# Designing a minibinder against a Bacteroidota antitoxin-like protein

The target was a Bacteroidota protein with an antitoxin Xre/MbcA/ParS-like toxin-binding domain, and the sequence used may cover just one domain.

Target sequence: MSKKFILEEPAIAYNILDDKDAYSLIYAIKKGIKYTFFEQLSKLGPFTSRDWSGFLHLSERSMQRYKKDGGIFGTVSSEKIVEITMLYKYGVSVFGEKQKFDSWLNIKNVALGGIKPKELLDTSFGIGLIKDELSNIEYGVLA

Starting 90-residue minibinder: MARRLGRRLVEEVLRYYGGNPRARRFIERRYEQIKNAGISDKDFLRNIRNFFVLLRRLKEPKNSKDPESRRFARIMKRIERELERAIRSE

Backbone model:
Amino acid sequence: MSKKFILEEPAIAYNILDDKDAYSLIYAIKKGIKYTFFEQLSKLGPFTSRDWSGFLHLSERSMQRYKKDGGIFGTVSSEKIVEITMLYKYGVSVFGEKQKFDSWLNIKNVALGGIKPKELLDTSFGIGLIKDELSNIEYGVLA
Amino acid sequence: MARRLGRRLVEEVLRYYGGNPRARRFIERRYEQIKNAGISDKDFLRNIRNFFVLLRRLKEPKNSKDPESRRFARIMKRIERELERAIRSE
Repeated sequence: MSKKFILEEPAIAYNILDDKDAYSLIYAIKKGIKYTFFEQLSKLGPFTSRDWSGFLHLSERSMQRYKKDGGIFGTVSSEKIVEITMLYKYGVSVFGEKQKFDSWLNIKNVALGGIKPKELLDTSFGIGLIKDELSNIEYGVLA
Repeated sequence: MARRLGRRLVEEVLRYYGGNPRARRFIERRYEQIKNAGISDKDFLRNIRNFFVLLRRLKEPKNSKDPESRRFARIMKRIERELERAIRSE
């Protein structure tokens, strides 16, 4: 039984996406993320409901509607949810501690043009810049 | 005062990279970028602290029995605490 191709119910939220391969993630994104699953993913990080509204380019009213209706996010929003969640888990892994990565996300960063890294999460280019910065530090000193 | 502290601590960290000229150049370039960014002393120290946290994590040994790696981690943790105190003072 391959569990890699299907996102599971809430009981696995704390280890979400840890063992997922790319095809399982693509399948889940195309099916759409349920609001209840998003709610669990959102608890992993320090982001508020307003932050997520901005990341997903959805009004807070739309977000409340998904919550009330138990709705399923469209593919674009679902991809952003997965993308940001994966970046968050990667960043925590790099910093070794949730609190240190959370702090880093909220401090103006010279290497990222003097803005807070969390301000880059609303576009795929911005997420890429964060990934590049974390990777550049790793590559720069591990030689 | 914040700037002198940052300089002193970067020099201390660079000593642990004495045999790795590529890493030394990368660290020096990042320090210069932070120093020259025209940011507040508090944000200067925060950027230095965050960079040093990453350096400690990346050099931290998979097996913590290595005495040299444990010494580096202890020194870096002391440096991080010193930066945290200075950040609170700004």

The target's site combined nonpolar helical residues, including Val94, Phe95, Trp104, Ile137 and Val141, with the charged Lys100 and Glu133 and a loop running through Ile107 and Val110. The binder faced it mainly with helices 2 and 3.

Every structure and binding effect described here was computed, and none was measured. In each round, a script mutated the running best, the top design so far. All mutations were in the binder.

## Helix 3 against Ile137 and Phe95

Round 1 introduced F51M in helix 3, where the binder's Phe51 had packed against the target's Ile137. The mutation was predicted to loosen binding greatly. No reliable bound arrangement emerged, perhaps because flexible methionine could not provide the support of a rigid ring.

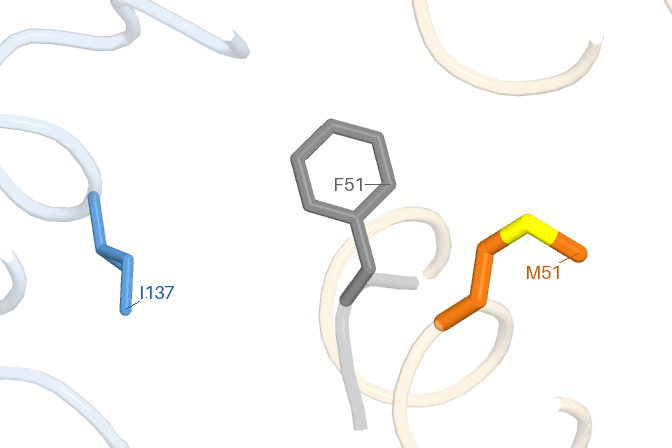
F51M near Ile137, with the old side chain gray, the new one orange and target residues blue. Here and below, any dashes link polar atoms that lie close in one sampled model; the description keeps to bonds found in a majority of the models.

Round 2 tried L54M, replacing a helix 3 leucine that lay against the target's Val94, Phe95 and Ile137. The computed verdict was a large loss. The binder could not be placed with confidence, and the longer side chain may have fitted this patch poorly.

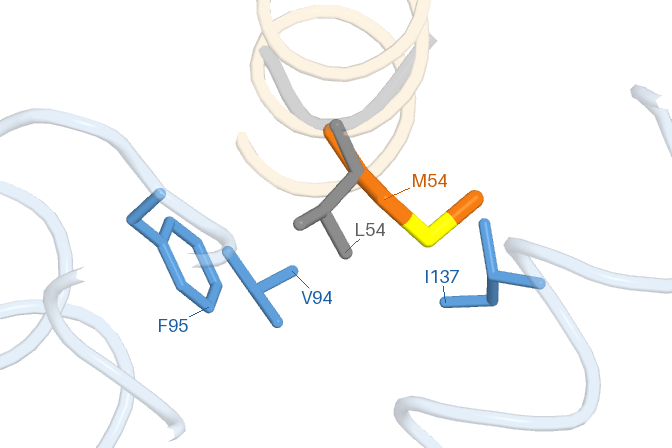
L54M beside the target's Val94, Phe95 and Ile137.

## The Val110 loop and its surroundings

Round 3 made Q33E in helix 2, where Gln33 had rested on the target's Val110. If tested, it was expected to come out ahead of the running best. Glu33 only grazed Val110, while the binder's Arg57 gained a hydrogen bond to the target's Val94 backbone. The local contacts did not explain the gain. Q33E was carried forward.

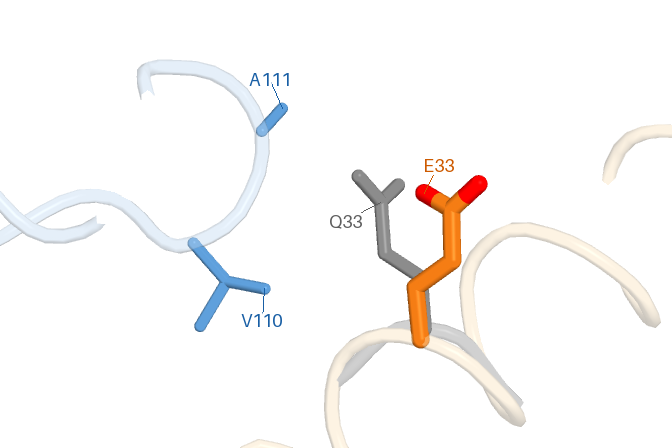
Q33E near the target's Val110 and Ala111.

Round 4 combined R22K, R30E, N47Q and R57N. On the target, Arg22 had touched Ala143, and Arg30 had formed a salt bridge with Glu133. Asn47 had hydrogen-bonded to the Lys108 and Val110 backbone, and Arg57 to that of Ser93 and Val94. Together, the mutations sharply weakened predicted binding, leaving no dependable pose. Glu30 could have repelled Glu133, but no single change could be blamed.

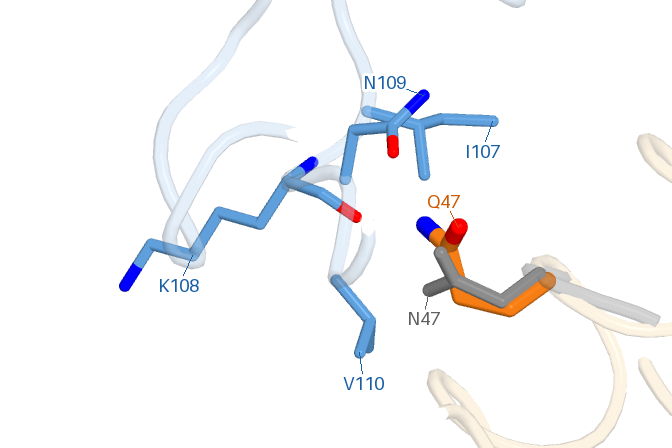
N47Q beside the target loop from Ile107 to Val110.

Round 5 isolated N47Q, at the helix 3 asparagine that both bonded to the target loop and packed on Val110. The prediction was a heavy loss, with no trustworthy complex. Glutamine carries the same amide on a longer arm, so the backbone bonds probably required asparagine's shorter reach.

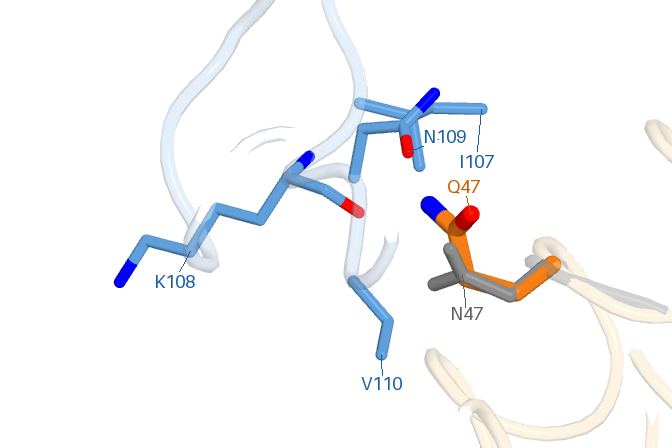
N47Q with the target's Ile107, Lys108, Asn109 and Val110.

## Along helix 3 and its neighbours

Round 6 tried L58I in helix 3, where Leu58 had contacted the target's Ile137 and Glu138. It was expected to fall behind the running best. Ile58 kept both partners and added Val141 and Leu142, but the binder's Phe26 lost the target's Asn136. Branching near the backbone may have shifted the packing, and a wider reach did not mean a better fit.

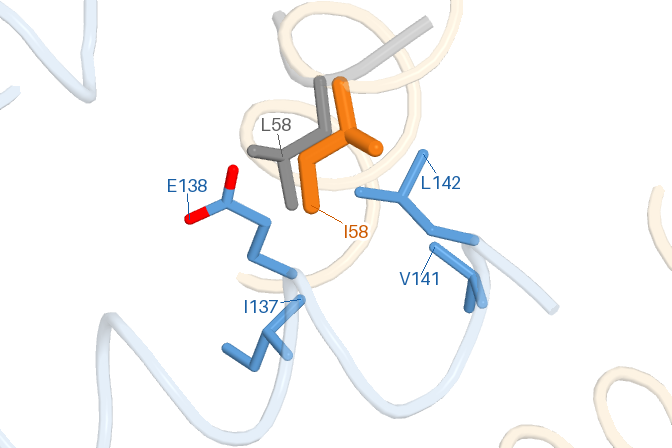
L58I among the target's Ile137, Glu138, Val141 and Leu142.

Round 7 introduced N50L, where Asn50 of helix 3 had leaned on the target's Trp104. Built into the running best, it was predicted to loosen binding severely. Leucine would ordinarily suit an aromatic neighbour, and with no credible pose, the loss went unexplained.

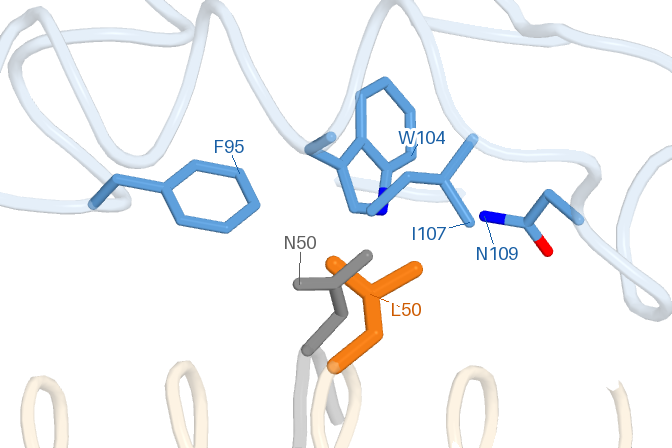
N50L near the target's Phe95, Trp104, Ile107 and Asn109.

Round 8 joined R22K, F26I, R57K and E80K. Arg22 had met the target's Ala143, Phe26 had covered Asn136, Ile137, Gly140 and Val141, Arg57 had bonded to Ser93 and Val94, and Glu80 had brushed Lys100. The computed verdict was a large loss, without a settled pose. Removing the ring or putting a positive charge near Lys100 could have contributed.

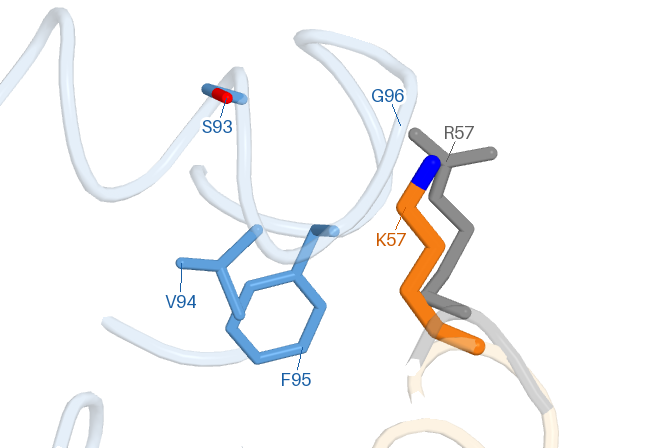
R57K beside the target stretch from Ser93 to Gly96.

Round 9 made Y17F in helix 1, where Tyr17 had lightly touched the target's Val141. The variant was predicted to trail the running best. Phe17 held no stable target contact, the binder's Ala23 and Ile27 left Val141, and Arg57 lost its bond to Val94. Since only a hydroxyl had been removed, that group probably helped seat the binder.

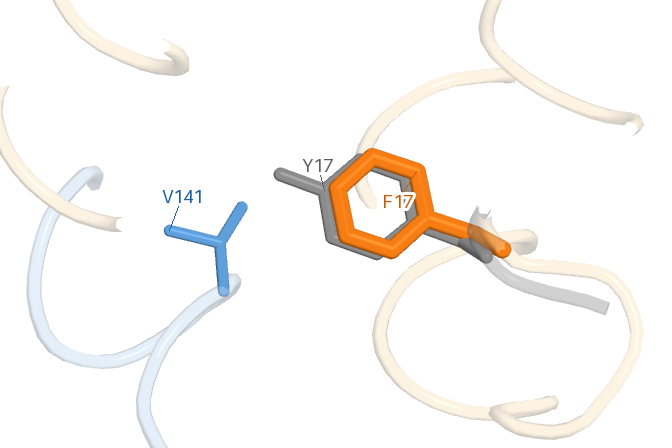
Y17F near the target's Val141.

Round 10 combined I27V, E33P, A37R and N47K. Ile27 had packed on the target's Val141, while Glu33 had grazed Val110, Ala37 had rested on it and Asn47 had bonded to its loop. Modelled binding became far weaker, and the binder's position was uncertain. Proline inside helix 2 and the loss of Asn47 were both plausible causes.

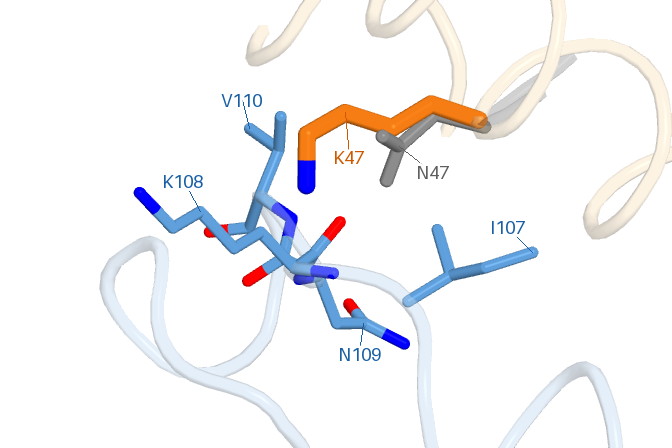
N47K beside the target loop from Ile107 to Val110.

Round 11 brought R22F, A23L, A37K and R57Q. The old residues had contacted, respectively, the target's Ala143, Val141, Val110 and the Ser93 to Gly96 stretch. The set was computed to be a major loss, with no convincing complex. Larger side chains at the two alanine positions may have crowded the interface, although neither was tried alone.

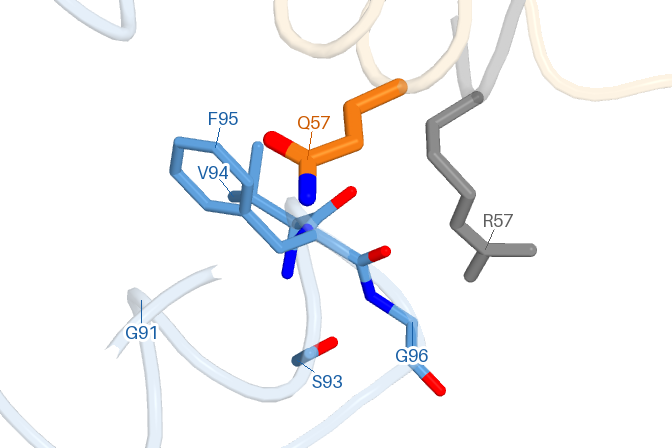
R57Q near the target's Ser93, Val94, Phe95 and Gly96.

## The flank at Ile107 and Lys100

Round 12 tried R46Q in helix 3, where Arg46 had lain against the target's Ile107. If tested, it was expected to finish behind the running best. Gln46 still met Ile107, and the binder's Glu80 gained a salt bridge to the target's Lys100. These contacts did not account for the decline.

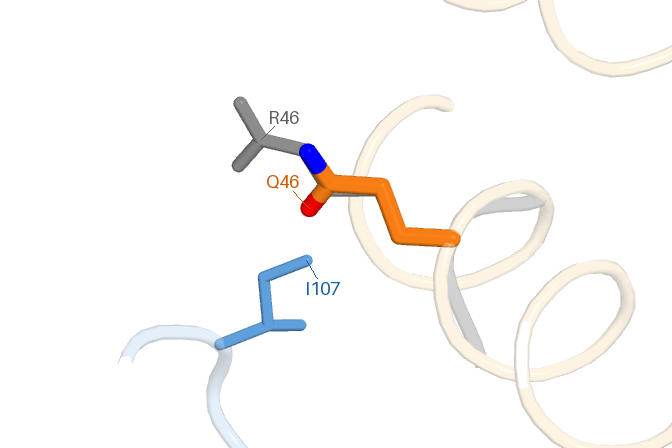
R46Q against the target's Ile107.

Round 13 made E84R in helix 4, where Glu84 had formed a salt bridge with the target's Lys100. The charge reversal was predicted to weaken binding markedly. Arg84 found no lasting partner on the target, and although Glu80 paired with Lys100, the binder's Ile27, Phe51 and Leu54 lost contacts with Val141, Ile137 and Leu134, respectively. The original charge pair probably helped position the wider interface.

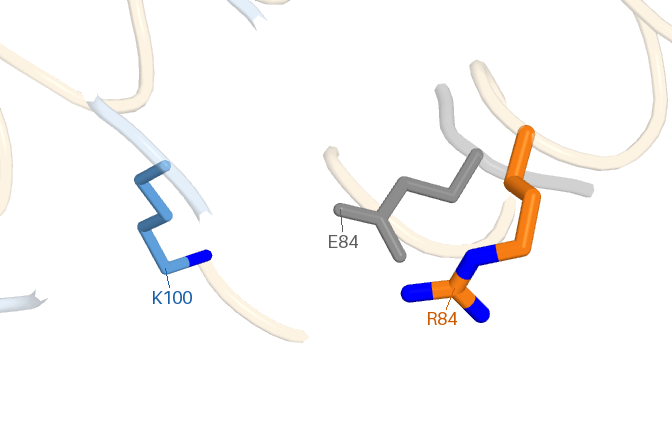
E84R near the target's Lys100.

## Around Val141

Round 14 introduced F26L in helix 2, replacing the ring that spanned the target's Asn136, Ile137, Gly140 and Val141. The predicted verdict was a steep loss, with no reliable placement. Glycine leaves room for a flat ring against a helix, and leucine probably could not cover the same surface.

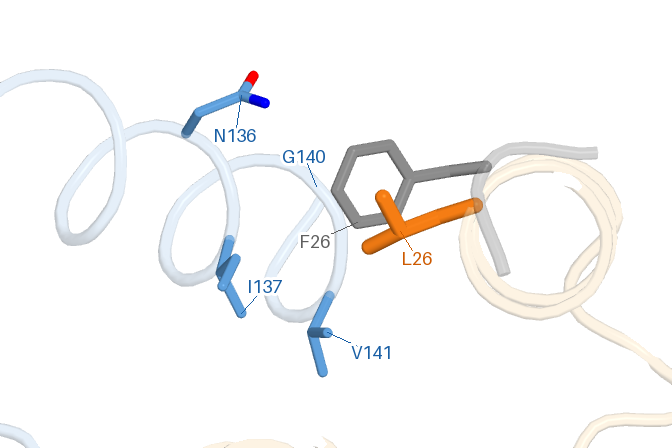
F26L over the target's Asn136, Ile137, Gly140 and Val141.

Round 15 combined R22K, V53A, R57I and L58H. On the target, Arg22 had touched Ala143, Val53 had packed on Phe95 and Lys100, Arg57 had bonded to Ser93 and Val94, and Leu58 had met Ile137 and Glu138. The variant was expected to land far behind the running best. Lys22 kept Ala143, but Ala53 retained only Phe95, Ile57 made no persistent contact, and His58 merely skimmed Val94 and Glu138. Lost hydrogen bonds and thinner packing probably both mattered.

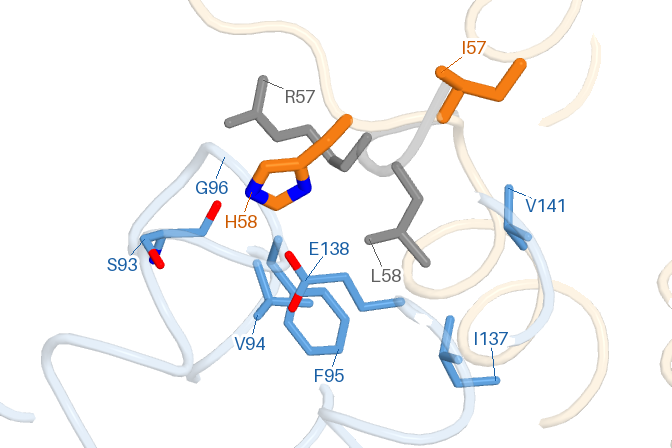
L58H and R57I near the target's Ser93 to Gly96, Ile137, Glu138 and Val141.

Round 16 tried L55I in helix 3, where Leu55 had packed on the target's Val141. The mutation was predicted to tighten binding greatly. Ile55 kept that contact, the binder's Leu58 reached Val141 and Leu142, and Lys59 also met Val141. Meanwhile Ala23 and Ile27 left Val141, and Arg22 left Ala143. The new shape seemed to shift the packing from helix 2 toward helix 3. L55I joined Q33E in the running best.

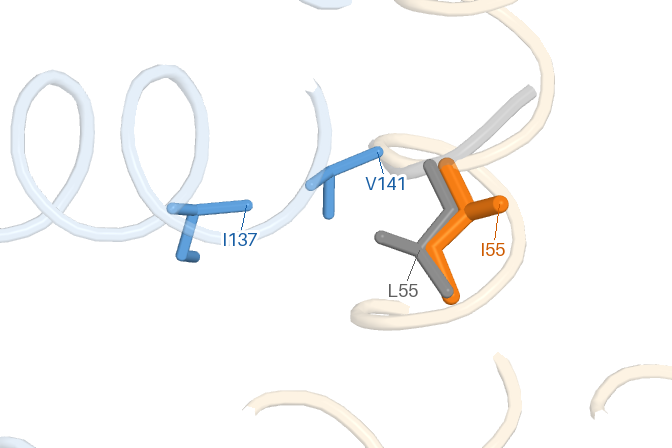
L55I beside the target's Ile137 and Val141.

## Across the site from Trp104 to Ser93

Round 17 repeated N50L in this new background, again replacing the asparagine against the target's Trp104. The computed verdict was a large loss. Leu50 packed on Trp104 and Ile107, and the binder's Leu54 gained Val94. However, Arg49 came near the target's like-charged Lys100, Ile34 lost Val110, and Lys59 lost Val141. Accommodating leucine here may have strained the fit elsewhere.

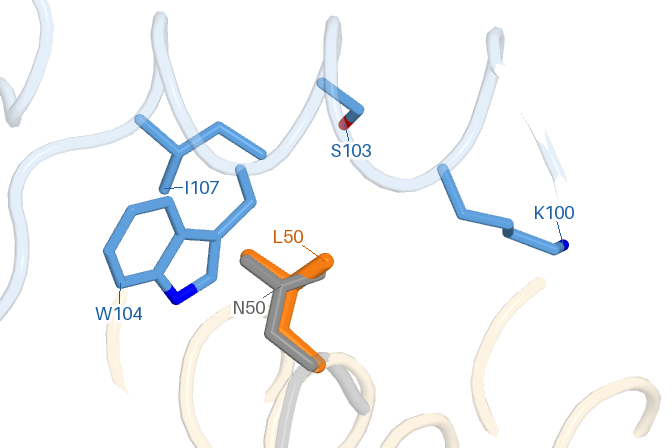
N50L near the target's Lys100, Ser103, Trp104 and Ile107.

Round 18 combined Y17F, F26L, I55L and L58I. Tyr17 had grazed the target's Val141, Phe26 had spanned Asn136 to Val141, Ile55 had packed on Val141, and Leu58 on Ile137, Glu138, Val141 and Leu142. The set was predicted to fall well behind the running best. Phe17 packed on Val141 and Ile58 added Val94, but Leu26 held only Ile137 and Leu55 made just glancing contacts. This agreed with the single comparisons, which had disfavored each of these residues.

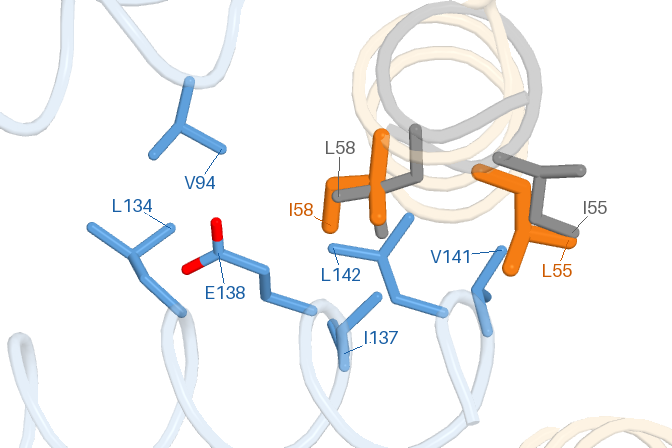
L58I and I55L among the target's Val94, Ile137, Glu138, Val141 and Leu142.

Round 19 made N50L, L54A, R57N and P61K, all in helix 3. Asn50 had touched the target's Trp104, Leu54 had packed on Phe95 and Ile137, Arg57 had bonded to Ser93 and Val94, and Pro61 had lacked a steady target contact. Together, the mutations tightened predicted binding, and all were kept.

Leu50 now packed on the target's Lys100, Ser103, Trp104 and Ile107, while Ala54 retained Phe95. Asn57 preserved both backbone bonds, Lys61 added one to Ser93, and Tyr17 gained one to Val141. These came despite Arg49 nearing Lys100 and Glu80 losing its salt bridge there. Shrinking position 54, one helical turn away, may have made room for Leu50, but no variant isolated that effect.

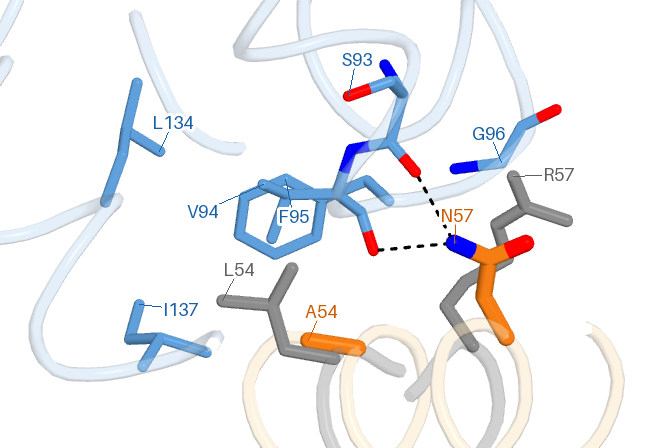
R57N and L54A near the target's Ser93 to Gly96, Leu134 and Ile137.

## What the target wants from a binder

The best design overall carried Q33E, N50L, L54A, L55I, R57N and P61K. Its modelled interface was confident, and its predicted binding was far better than the starting design's.

Final sequence: MARRLGRRLVEEVLRYYGGNPRARRFIERRYEEIKNAGISDKDFLRNIRLFFVAIRNLKEKKNSKDPESRRFARIMKRIERELERAIRSE

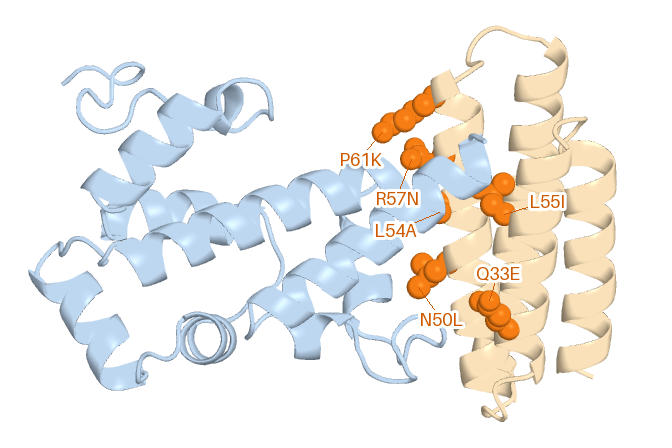
The final complex, with the target pale blue, the binder pale orange and side chains changed from the start as orange spheres.

The predictions favored precisely shaped nonpolar side chains around the target's Ile137 and Val141: phenylalanine at binder positions 26 and 51, isoleucine at 55 and leucine at 58. They also favored polar groups that met the target's backbone, with Asn47 at Lys108 and Val110, Tyr17 at Val141, and Asn57 and Lys61 around Ser93.

Among charged binder residues, they preferred Glu33, Arg46 near the target's Ile107, and Glu84 on the Lys100 side. Arg30 kept its salt bridge to the target's Glu133, though it was never changed alone. Leu50 on the target's Trp104 was favored only in company with Ala54, Asn57 and Lys61.

The predictions argued against replacing either phenylalanine with a nonaromatic side chain, lengthening Asn47, removing the Tyr17 hydroxyl, placing methionine at 54, reversing the charge at 84, or adding Leu50 by itself.